# Designing a nanobody against an Enterobacteriaceae oxidoreductase

The target is an oxidoreductase from Enterobacteriaceae, or possibly one domain of it: MSQVLLTGATGLVGGHLLRLLQNEPRISTIAAPTRRPLAPAEGVFNPHDPQLTDALAQVVDPVDIVFCCLGTTRREAGSKEAFVHADYTLVVDTALTGKRLGAQHMLVVSAMGANAHSPFFYNRVKGEMEAALIEQDWPRLTIARPSMLSGEREKKAGQ

The starting nanobody, numbered sequentially rather than by an antibody scheme, is: QVQLVESGGGSVQAGGSLRLSCAASGQISPNAEVGWFRQAPGKEREGVAALTTGDGDTYYADSVKGRFTVSLDNAKNTVYLQMNSLKPEDTALYYCAALDPDIYVAGGPLSITYWGQGTQVTVSA

Co-folded model of the target and the binder:
Amino acid sequence: MSQVLLTGATGLVGGHLLRLLQNEPRISTIAAPTRRPLAPAEGVFNPHDPQLTDALAQVVDPVDIVFCCLGTTRREAGSKEAFVHADYTLVVDTALTGKRLGAQHMLVVSAMGANAHSPFFYNRVKGEMEAALIEQDWPRLTIARPSMLSGEREKKAGQ
Amino acid sequence: QVQLVESGGGSVQAGGSLRLSCAASGQISPNAEVGWFRQAPGKEREGVAALTTGDGDTYYADSVKGRFTVSLDNAKNTVYLQMNSLKPEDTALYYCAALDPDIYVAGGPLSITYWGQGTQVTVSA
Repeated sequence: MSQVLLTGATGLVGGHLLRLLQNEPRISTIAAPTRRPLAPAEGVFNPHDPQLTDALAQVVDPVDIVFCCLGTTRREAGSKEAFVHADYTLVVDTALTGKRLGAQHMLVVSAMGANAHSPFFYNRVKGEMEAALIEQDWPRLTIARPSMLSGEREKKAGQ
Repeated sequence: QVQLVESGGGSVQAGGSLRLSCAASGQISPNAEVGWFRQAPGKEREGVAALTTGDGDTYYADSVKGRFTVSLDNAKNTVYLQMNSLKPEDTALYYCAALDPDIYVAGGPLSITYWGQGTQVTVSA
């Protein structure tokens, strides 16, 4: 039976993952800290605080696996600084919380364009986030880079 | 669809200058990044320079800092790369590219990168 830390549960991927984890018999509990409350669910501990770091601090029980599905767009973030906070800083905070609580495996959702040497700021920030996690020497680190062309390609074409 | 058309490539002797242009047709997000990549034969494509259209922030690869300048003409929807003090190692196919940072995908900001067809720059010793 595994104990999970999940961040980003209010996002598209994080929400789907939360649902899958709730139905996984090998998962005993899910700690899902968020900025805004989730709907109550059995087996889900949902500390919430407008400052996600404060919600993370409420997770004190041992963790086996970390799933990090944090991220935003530039438009939603409102600035490059807010983007770095969401896509880099909070990801590293999630990782550090999981390591402190004994986690051996982290999965992070990144982006196909992630590259610390990119001339493009947003791709560079994602690449720097990946590099920071790699430097933490997790026993198992999984970096998932989903396709860029799913729903946003269709929306862009319609504009 | 956004289309990017590069121009201004050519042959020049070392120490010379060229200006590349990247004209965009179609809608580009005000938060978009537009920039230049290059690829020499047998080498991996590398980023050269970029700017963010909304705030004008720029980036330069170390190999071109002080020699290359990227700029934007909003009225013409065109990004320029001014290349001064050219060296033979700057010889490459130069691509304009644009990244739209406002596209939503699973796991965070995903960008659609639009690419031009490339323009050749050749620098003779």

Every structure and outcome here comes from computational prediction, and none from a laboratory measurement.

## The target's Lys80, Arg75 and nearby surface

What happens when the starting binder takes both T52D and S111M? Thr52 in CDR2 hydrogen-bonds to the target's Lys80 and lies against it, while Ser111 in CDR3 only grazes the target's Asn123 and Met148. The pair is predicted to strengthen binding, and this becomes the best design so far. The binder repositions, Asp52 forms a salt bridge with Lys80, and Met111 rests on the target's Tyr122 and Lys126. Charge pairing and added nonpolar contact could both help, but this design cannot separate them.

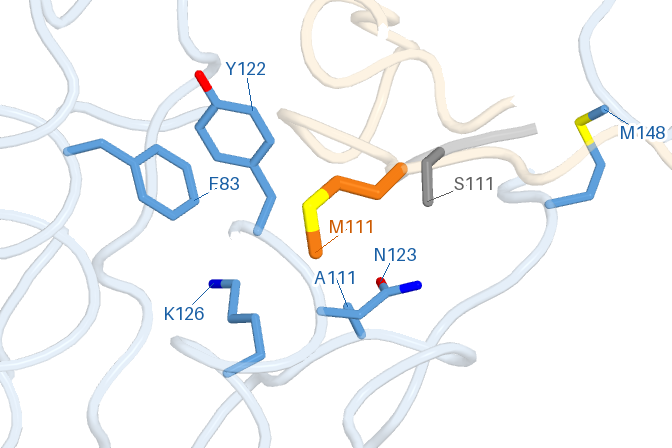
S111M is shown near the target's Phe83, Tyr122 and Lys126, with the old side chain gray, the new one orange and target residues blue. In every panel, a dashed line is a polar contact in that particular model; the description keeps to bonds found in a majority of the models.

How does D102Y fare in CDR3? Asp102 forms a salt bridge with the target's Arg75 and hydrogen-bonds to the backbone of Arg74 and Arg75. Predicted affinity falls, so Asp102 stays. Tyrosine lies against both arginines but makes none of those polar bonds, suggesting that surface contact is a poor substitute for a carboxylate here.

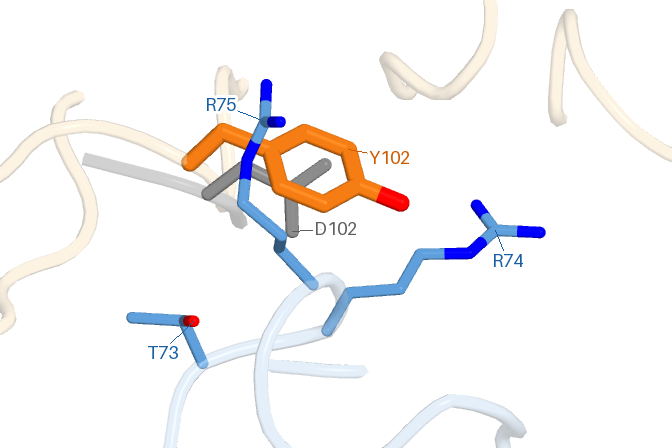
D102Y is shown with the target's Thr73, Arg74 and Arg75.

What does V34M do in CDR1? Val34 makes only glancing contact with the target's Phe120. The mutation is predicted to be tolerated, with no clear gain, and is not kept. Methionine is just as peripheral, and as the binder moves, the contacts gained and lost elsewhere may roughly cancel.

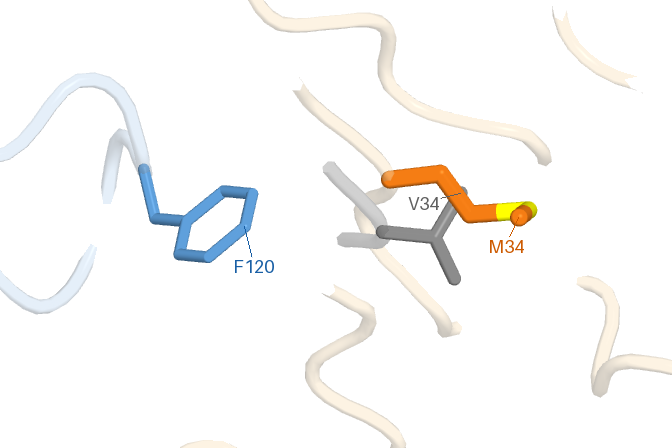
V34M is shown beside the target's Phe120.

What follows from D52S? The binder's Asp52 holds a salt bridge with the target's Lys80. Serine is predicted to weaken binding, and the aspartate is retained. The binder shifts, and Ser52 offers Lys80 only a neutral hydrogen bond. Since this mutation is made alone, it supports the idea that negative charge matters at position 52.

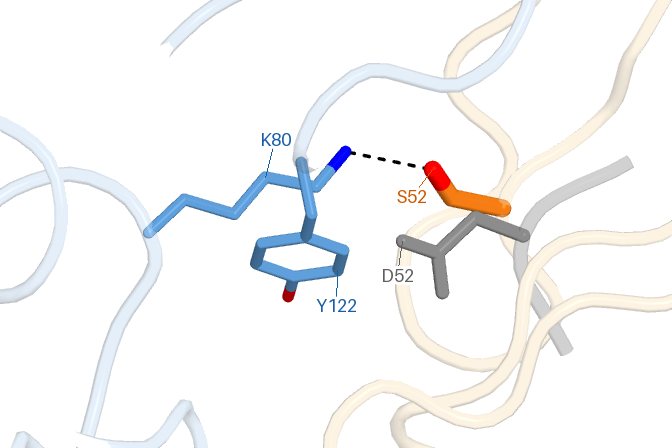
D52S is shown with the target's Lys80 and Tyr122.

How does D102Y behave alongside T113R? The binder's Asp102 bonds to the target's Arg74 and Arg75, while Thr113 in CDR3 brushes the target's Phe120 and Asn123. The combination is predicted to be damaging and is dropped. In a shifted arrangement, Tyr102 leans on Arg75 and Arg113 finds no lasting partner. Losing the aspartate could be explanation enough, so the arginine's own effect remains unknown.

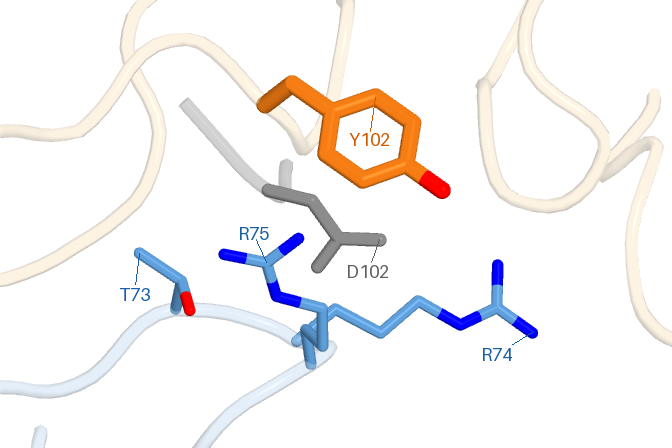
D102Y is shown with the target's Thr73, Arg74 and Arg75.

## The target's Phe120 and Val13 regions

What comes of pairing G35Y with A106E? Gly35 in CDR1 lightly touches the target's Phe120, and Ala106 in CDR3 skims the target's Leu12, Leu149 and Glu152. Predicted affinity falls sharply, and neither mutation is kept. The complex is too uncertain for new contacts to be read. Tyrosine might crowd Phe120, or glutamate might suit its nonpolar and acidic neighbors poorly, but both ideas are conjecture.

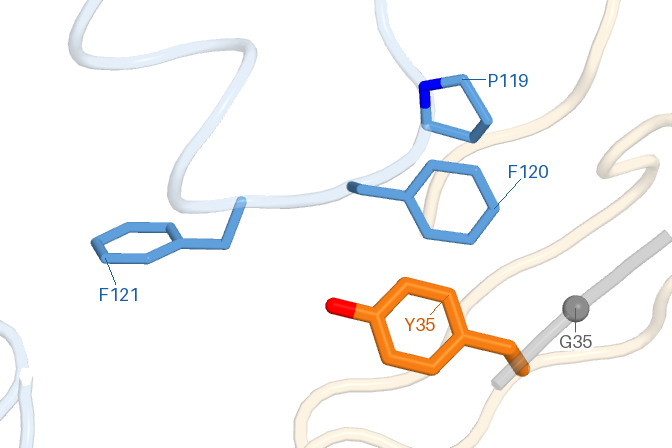
G35Y is shown with the target's Pro119, Phe120 and Phe121.

What is the effect of A97I? Ala97, at the base of CDR3, sits against the target's Phe120. The mutation is predicted to weaken binding, so alanine stays. Isoleucine still meets Phe120, but the binder moves, and its Glu33 and Leu99 lose their packing against the target's Tyr122. The larger side chain probably displaces an already close fit.

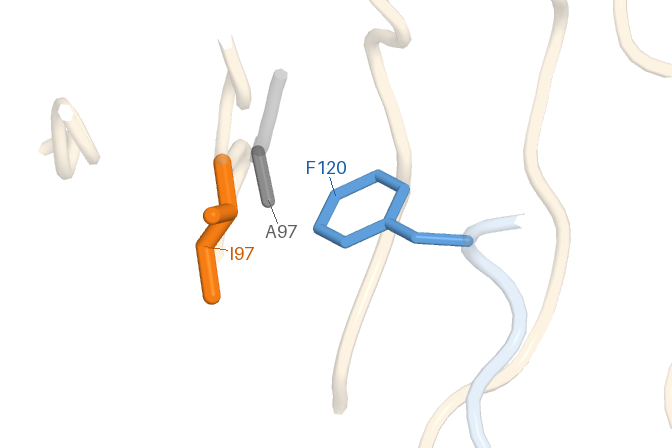
A97I is shown against the target's Phe120.

How does G108I affect the interface? Gly108 in CDR3 has no consistent contact with the target. Isoleucine is predicted to be advantageous and joins the best design so far. It reaches the target's Val13 and Pro146, apparently covering unused nonpolar surface without costing contacts elsewhere.

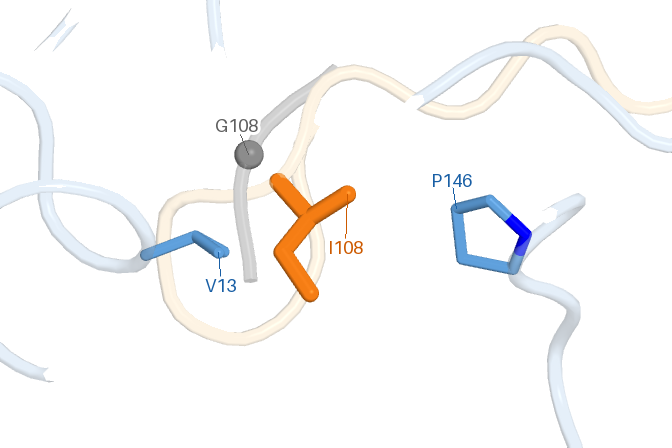
G108I is shown with the target's Val13 and Pro146.

What if G35T and D57V are made together? The binder's Gly35 grazes the target's Phe120, and Asp57 in CDR2 forms a salt bridge with the target's Lys80. Predicted affinity drops, and both are set aside. Thr35 now meets the target's Pro119 and Phe120, but the binder's Ala50 loses those same partners, and Val57 has no regular contact. Either crowding near Phe120 or the missing polar link to Lys80 could be responsible.

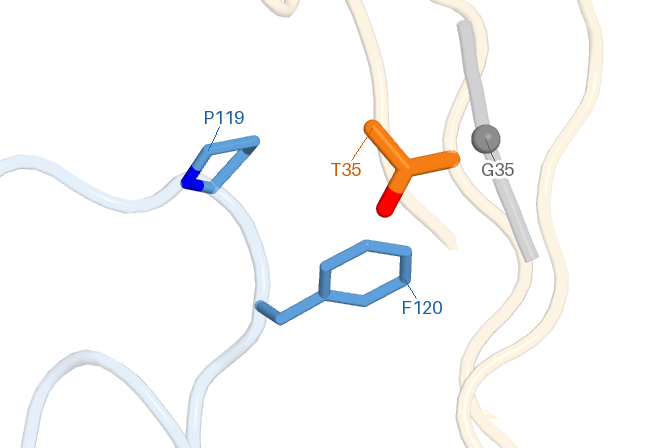
G35T is shown with the target's Pro119 and Phe120.

Where does L99W lead? Leu99 in CDR3 nestles against the target's Phe120 and Tyr122. Tryptophan is predicted to be severely damaging and is rejected. It touches both rings and the target's Asn123, but the binder shifts, and its Pro101 and Asp102 lose their hydrogen bonds to the backbone of the target's Arg74. The bulky ring seems to be accommodated at the expense of the neighboring loop.

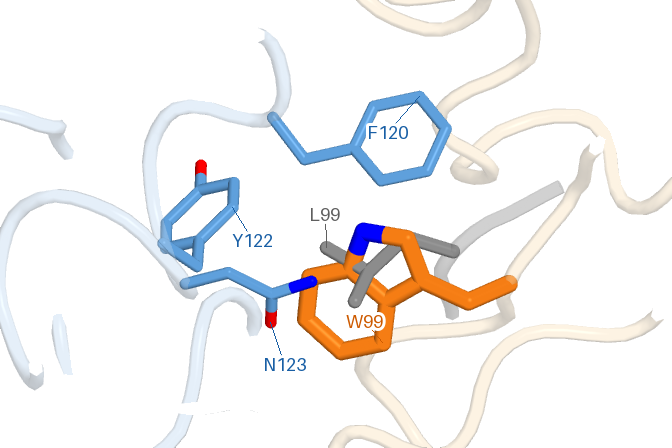
L99W is shown with the target's Phe120, Tyr122 and Asn123.

## The target's Thr73 loop and Lys80

What do Y104D and P109G do together in CDR3? Tyr104 lies on the target's Thr73, and Pro109 on the target's Gly71 and Thr72. The pair is predicted to weaken binding and is not carried forward. Asp104 keeps the Thr73 contact and hydrogen-bonds to the target's Tyr122, while Gly109 makes a backbone hydrogen bond with the target's Met112. However, the binder moves, and its Pro101 and Asp102 lose their bonds to the target's Arg74. Glycine may loosen the loop, or aspartate may be unwelcome near the target's Glu76, but neither is tested alone.

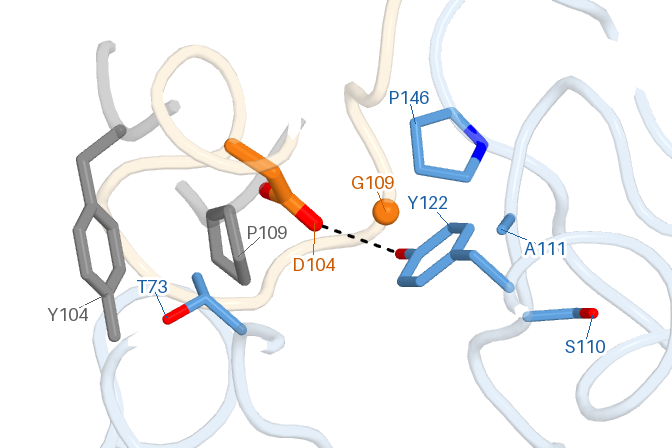
P109G and Y104D are shown near the target's Thr73, Ala111 and Tyr122, with the old binder overlaid on the new pose.

How does the combination of S29T and D52T fare? Ser29 in CDR1 brushes the target's Arg75, and the binder's Asp52 pairs with the target's Lys80. Predicted affinity falls, leaving the best design so far unchanged. Thr29 has no stable contact, and Thr52 touches Lys80 with a hydrogen bond in place of the salt bridge. This fits the D52S result, although S29T may contribute.

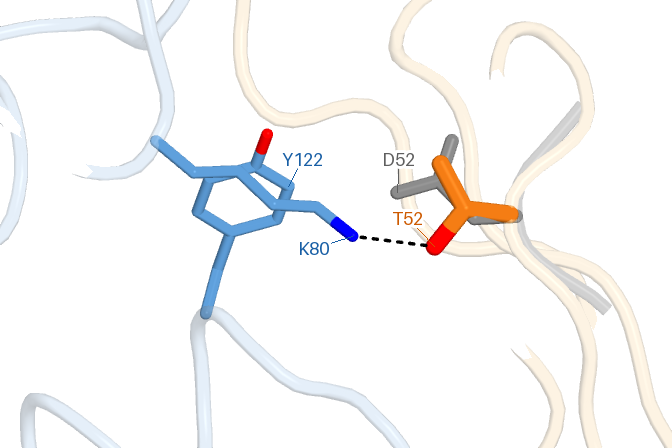
D52T is shown with the target's Lys80 and Tyr122.

What does D57Q do? The binder's Asp57 also forms a salt bridge with the target's Lys80. Glutamine is predicted to be tolerated, with binding about the same, and is not adopted. It hydrogen-bonds to the lysine, which may be enough while the binder's Asp52 and Asp55 supply negative charge.

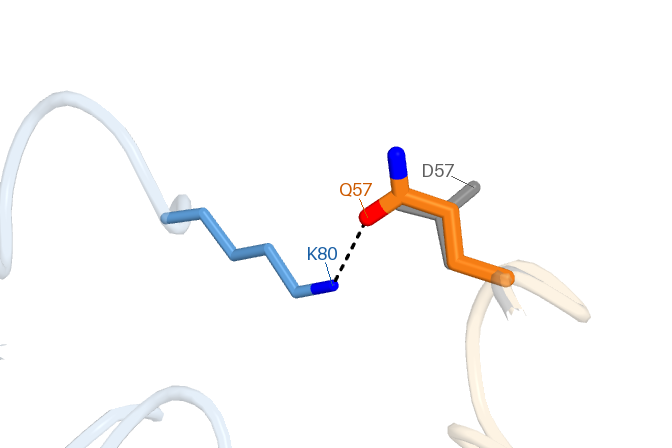
D57Q is shown with the target's Lys80.

What happens with D52P? The binder's Asp52 is again paired with the target's Lys80. Proline is predicted to be damaging, so the aspartate remains. Pro52 makes no sustained contact, and the binder's Asp55 and Asp57 lose their salt bridges to Lys80 as well. Besides removing a charge, proline may constrain CDR2 in a way that misplaces these neighbors.

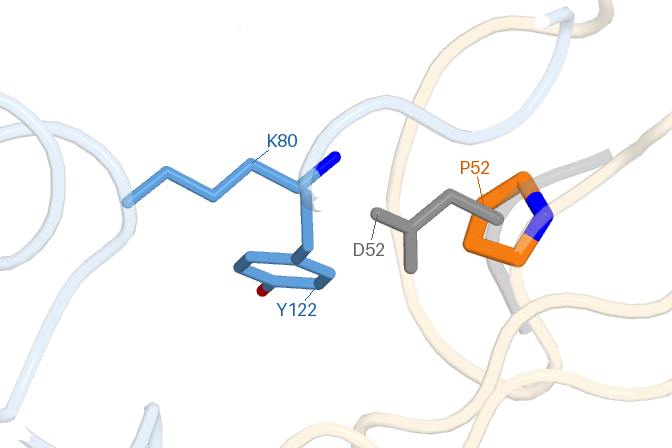
D52P is shown with the target's Lys80 and Tyr122.

## CDR3 beside the target's Tyr122 and Thr73

How does L99Y compare with the best design so far? The binder's Leu99 rests on the target's Phe120 and Tyr122. Predicted affinity falls steeply, and leucine stays. Tyr99 contacts both rings and the target's Asn123, but the binder's Pro101 loses its backbone bond to the target's Arg74, and Pro109 and Leu110 lose contacts farther along CDR3. As with tryptophan, an aromatic side chain appears too bulky for the loop to stay seated.

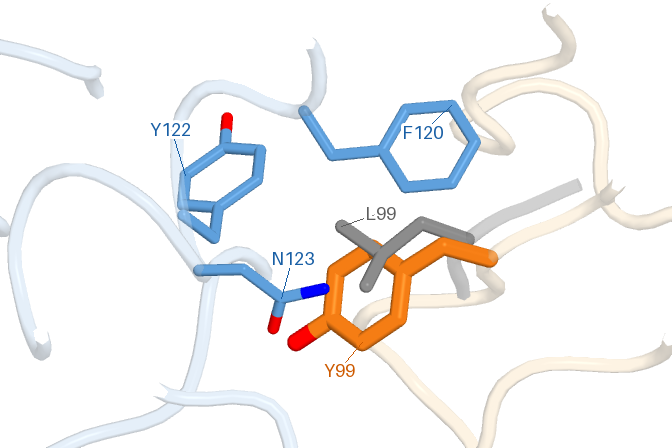
L99Y is shown with the target's Phe120, Tyr122 and Asn123.

What is the result of Y104R? The binder's Tyr104 lies against the target's Thr73. Arginine is predicted to strengthen binding, making this the best design so far. Arg104 trades that contact for a salt bridge with the target's Glu76. Its length and positive charge probably let it use an acidic partner that tyrosine cannot pair with in this way.

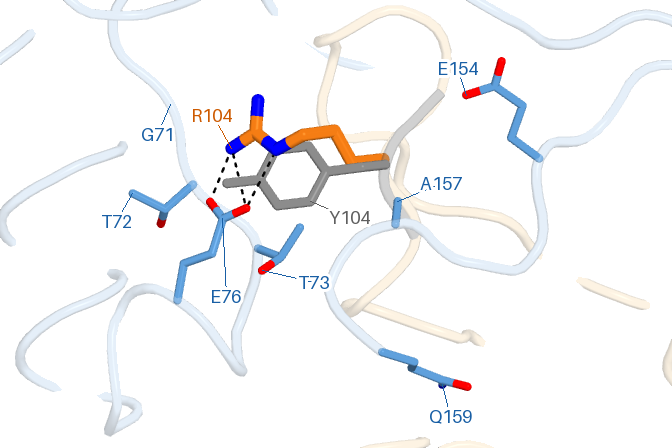
Y104R is shown with nearby target residues, including Thr73, Glu76 and Glu154.

What does L99I change? The binder's Leu99 now contacts the target's Phe120, Tyr122 and Asn123. The mutation is predicted to weaken binding and is not kept. Isoleucine retains Phe120 and Asn123 but loses Tyr122. It is the same size as leucine and branches closer to the backbone, so shape seems to matter here as well as bulk.

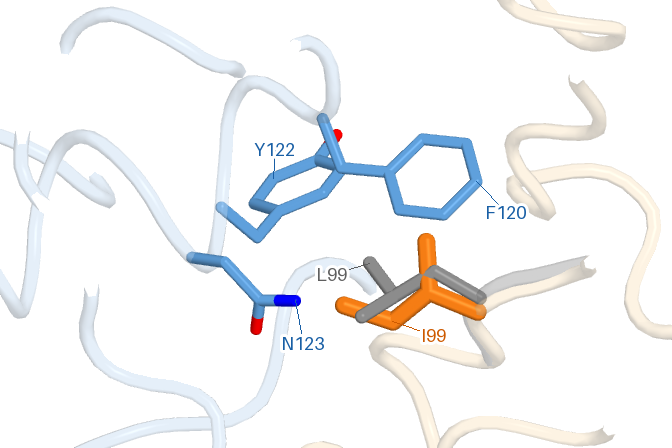
L99I is shown with the target's Phe120, Tyr122 and Asn123.

## The complete interface

The best design overall carries T52D, Y104R, G108I and S111M, and is predicted to bind far more strongly than the starting nanobody, with a confidently modelled interface.

Its sequence is: QVQLVESGGGSVQAGGSLRLSCAASGQISPNAEVGWFRQAPGKEREGVAALDTGDGDTYYADSVKGRFTVSLDNAKNTVYLQMNSLKPEDTALYYCAALDPDIRVAGIPLMITYWGQGTQVTVSA

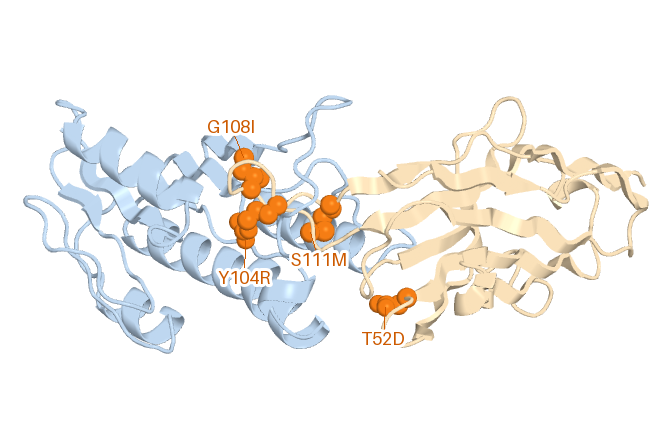
The whole final complex is shown with the target pale blue, the binder pale orange and the side chains that differ from the start as orange spheres.

## What this target wants from a binder

Around the target's Pro119, Phe120 and Tyr122, the predictions favor a close nonpolar fit. The binder's Phe37, Ala50, Tyr59, Ala97 and Leu99 cover this patch, while Glu33 hydrogen-bonds to the backbone of the target's Phe121 and Tyr122. Leucine is preferred at binder position 99 over isoleucine and especially over tyrosine or tryptophan. Alanine is preferred to isoleucine at 97. Glycine is the cautious choice at 35, though its replacements appear only in paired mutations.

At the charged sites, the predictions favor complementary partners. The binder's Asp52, Asp55 and Asp57 gather around the target's Lys80, with neutral replacements disfavored at 52 and glutamine tolerated at 57. Aspartate is preferred to tyrosine at binder position 102, where it bonds to the backbone of the target's Arg74 and Arg75. Arginine at 104 suits the target's Glu76.

Farther along CDR3, the predictions favor hydrophobic side chains. The binder's Ile108 covers the target's Val13 and Pro146, and Pro109, Leu110 and Ile112 extend the contact to the target's Thr72 and Met148. The binder's Met111 ends up against the target's Phe83, Ala111 and Tyr122, although its own contribution is never isolated. Overall, the predictions favor adding bulk where nonpolar surface is uncovered, and avoiding it where it crowds Phe120 or pulls CDR3 away from the target's Arg74.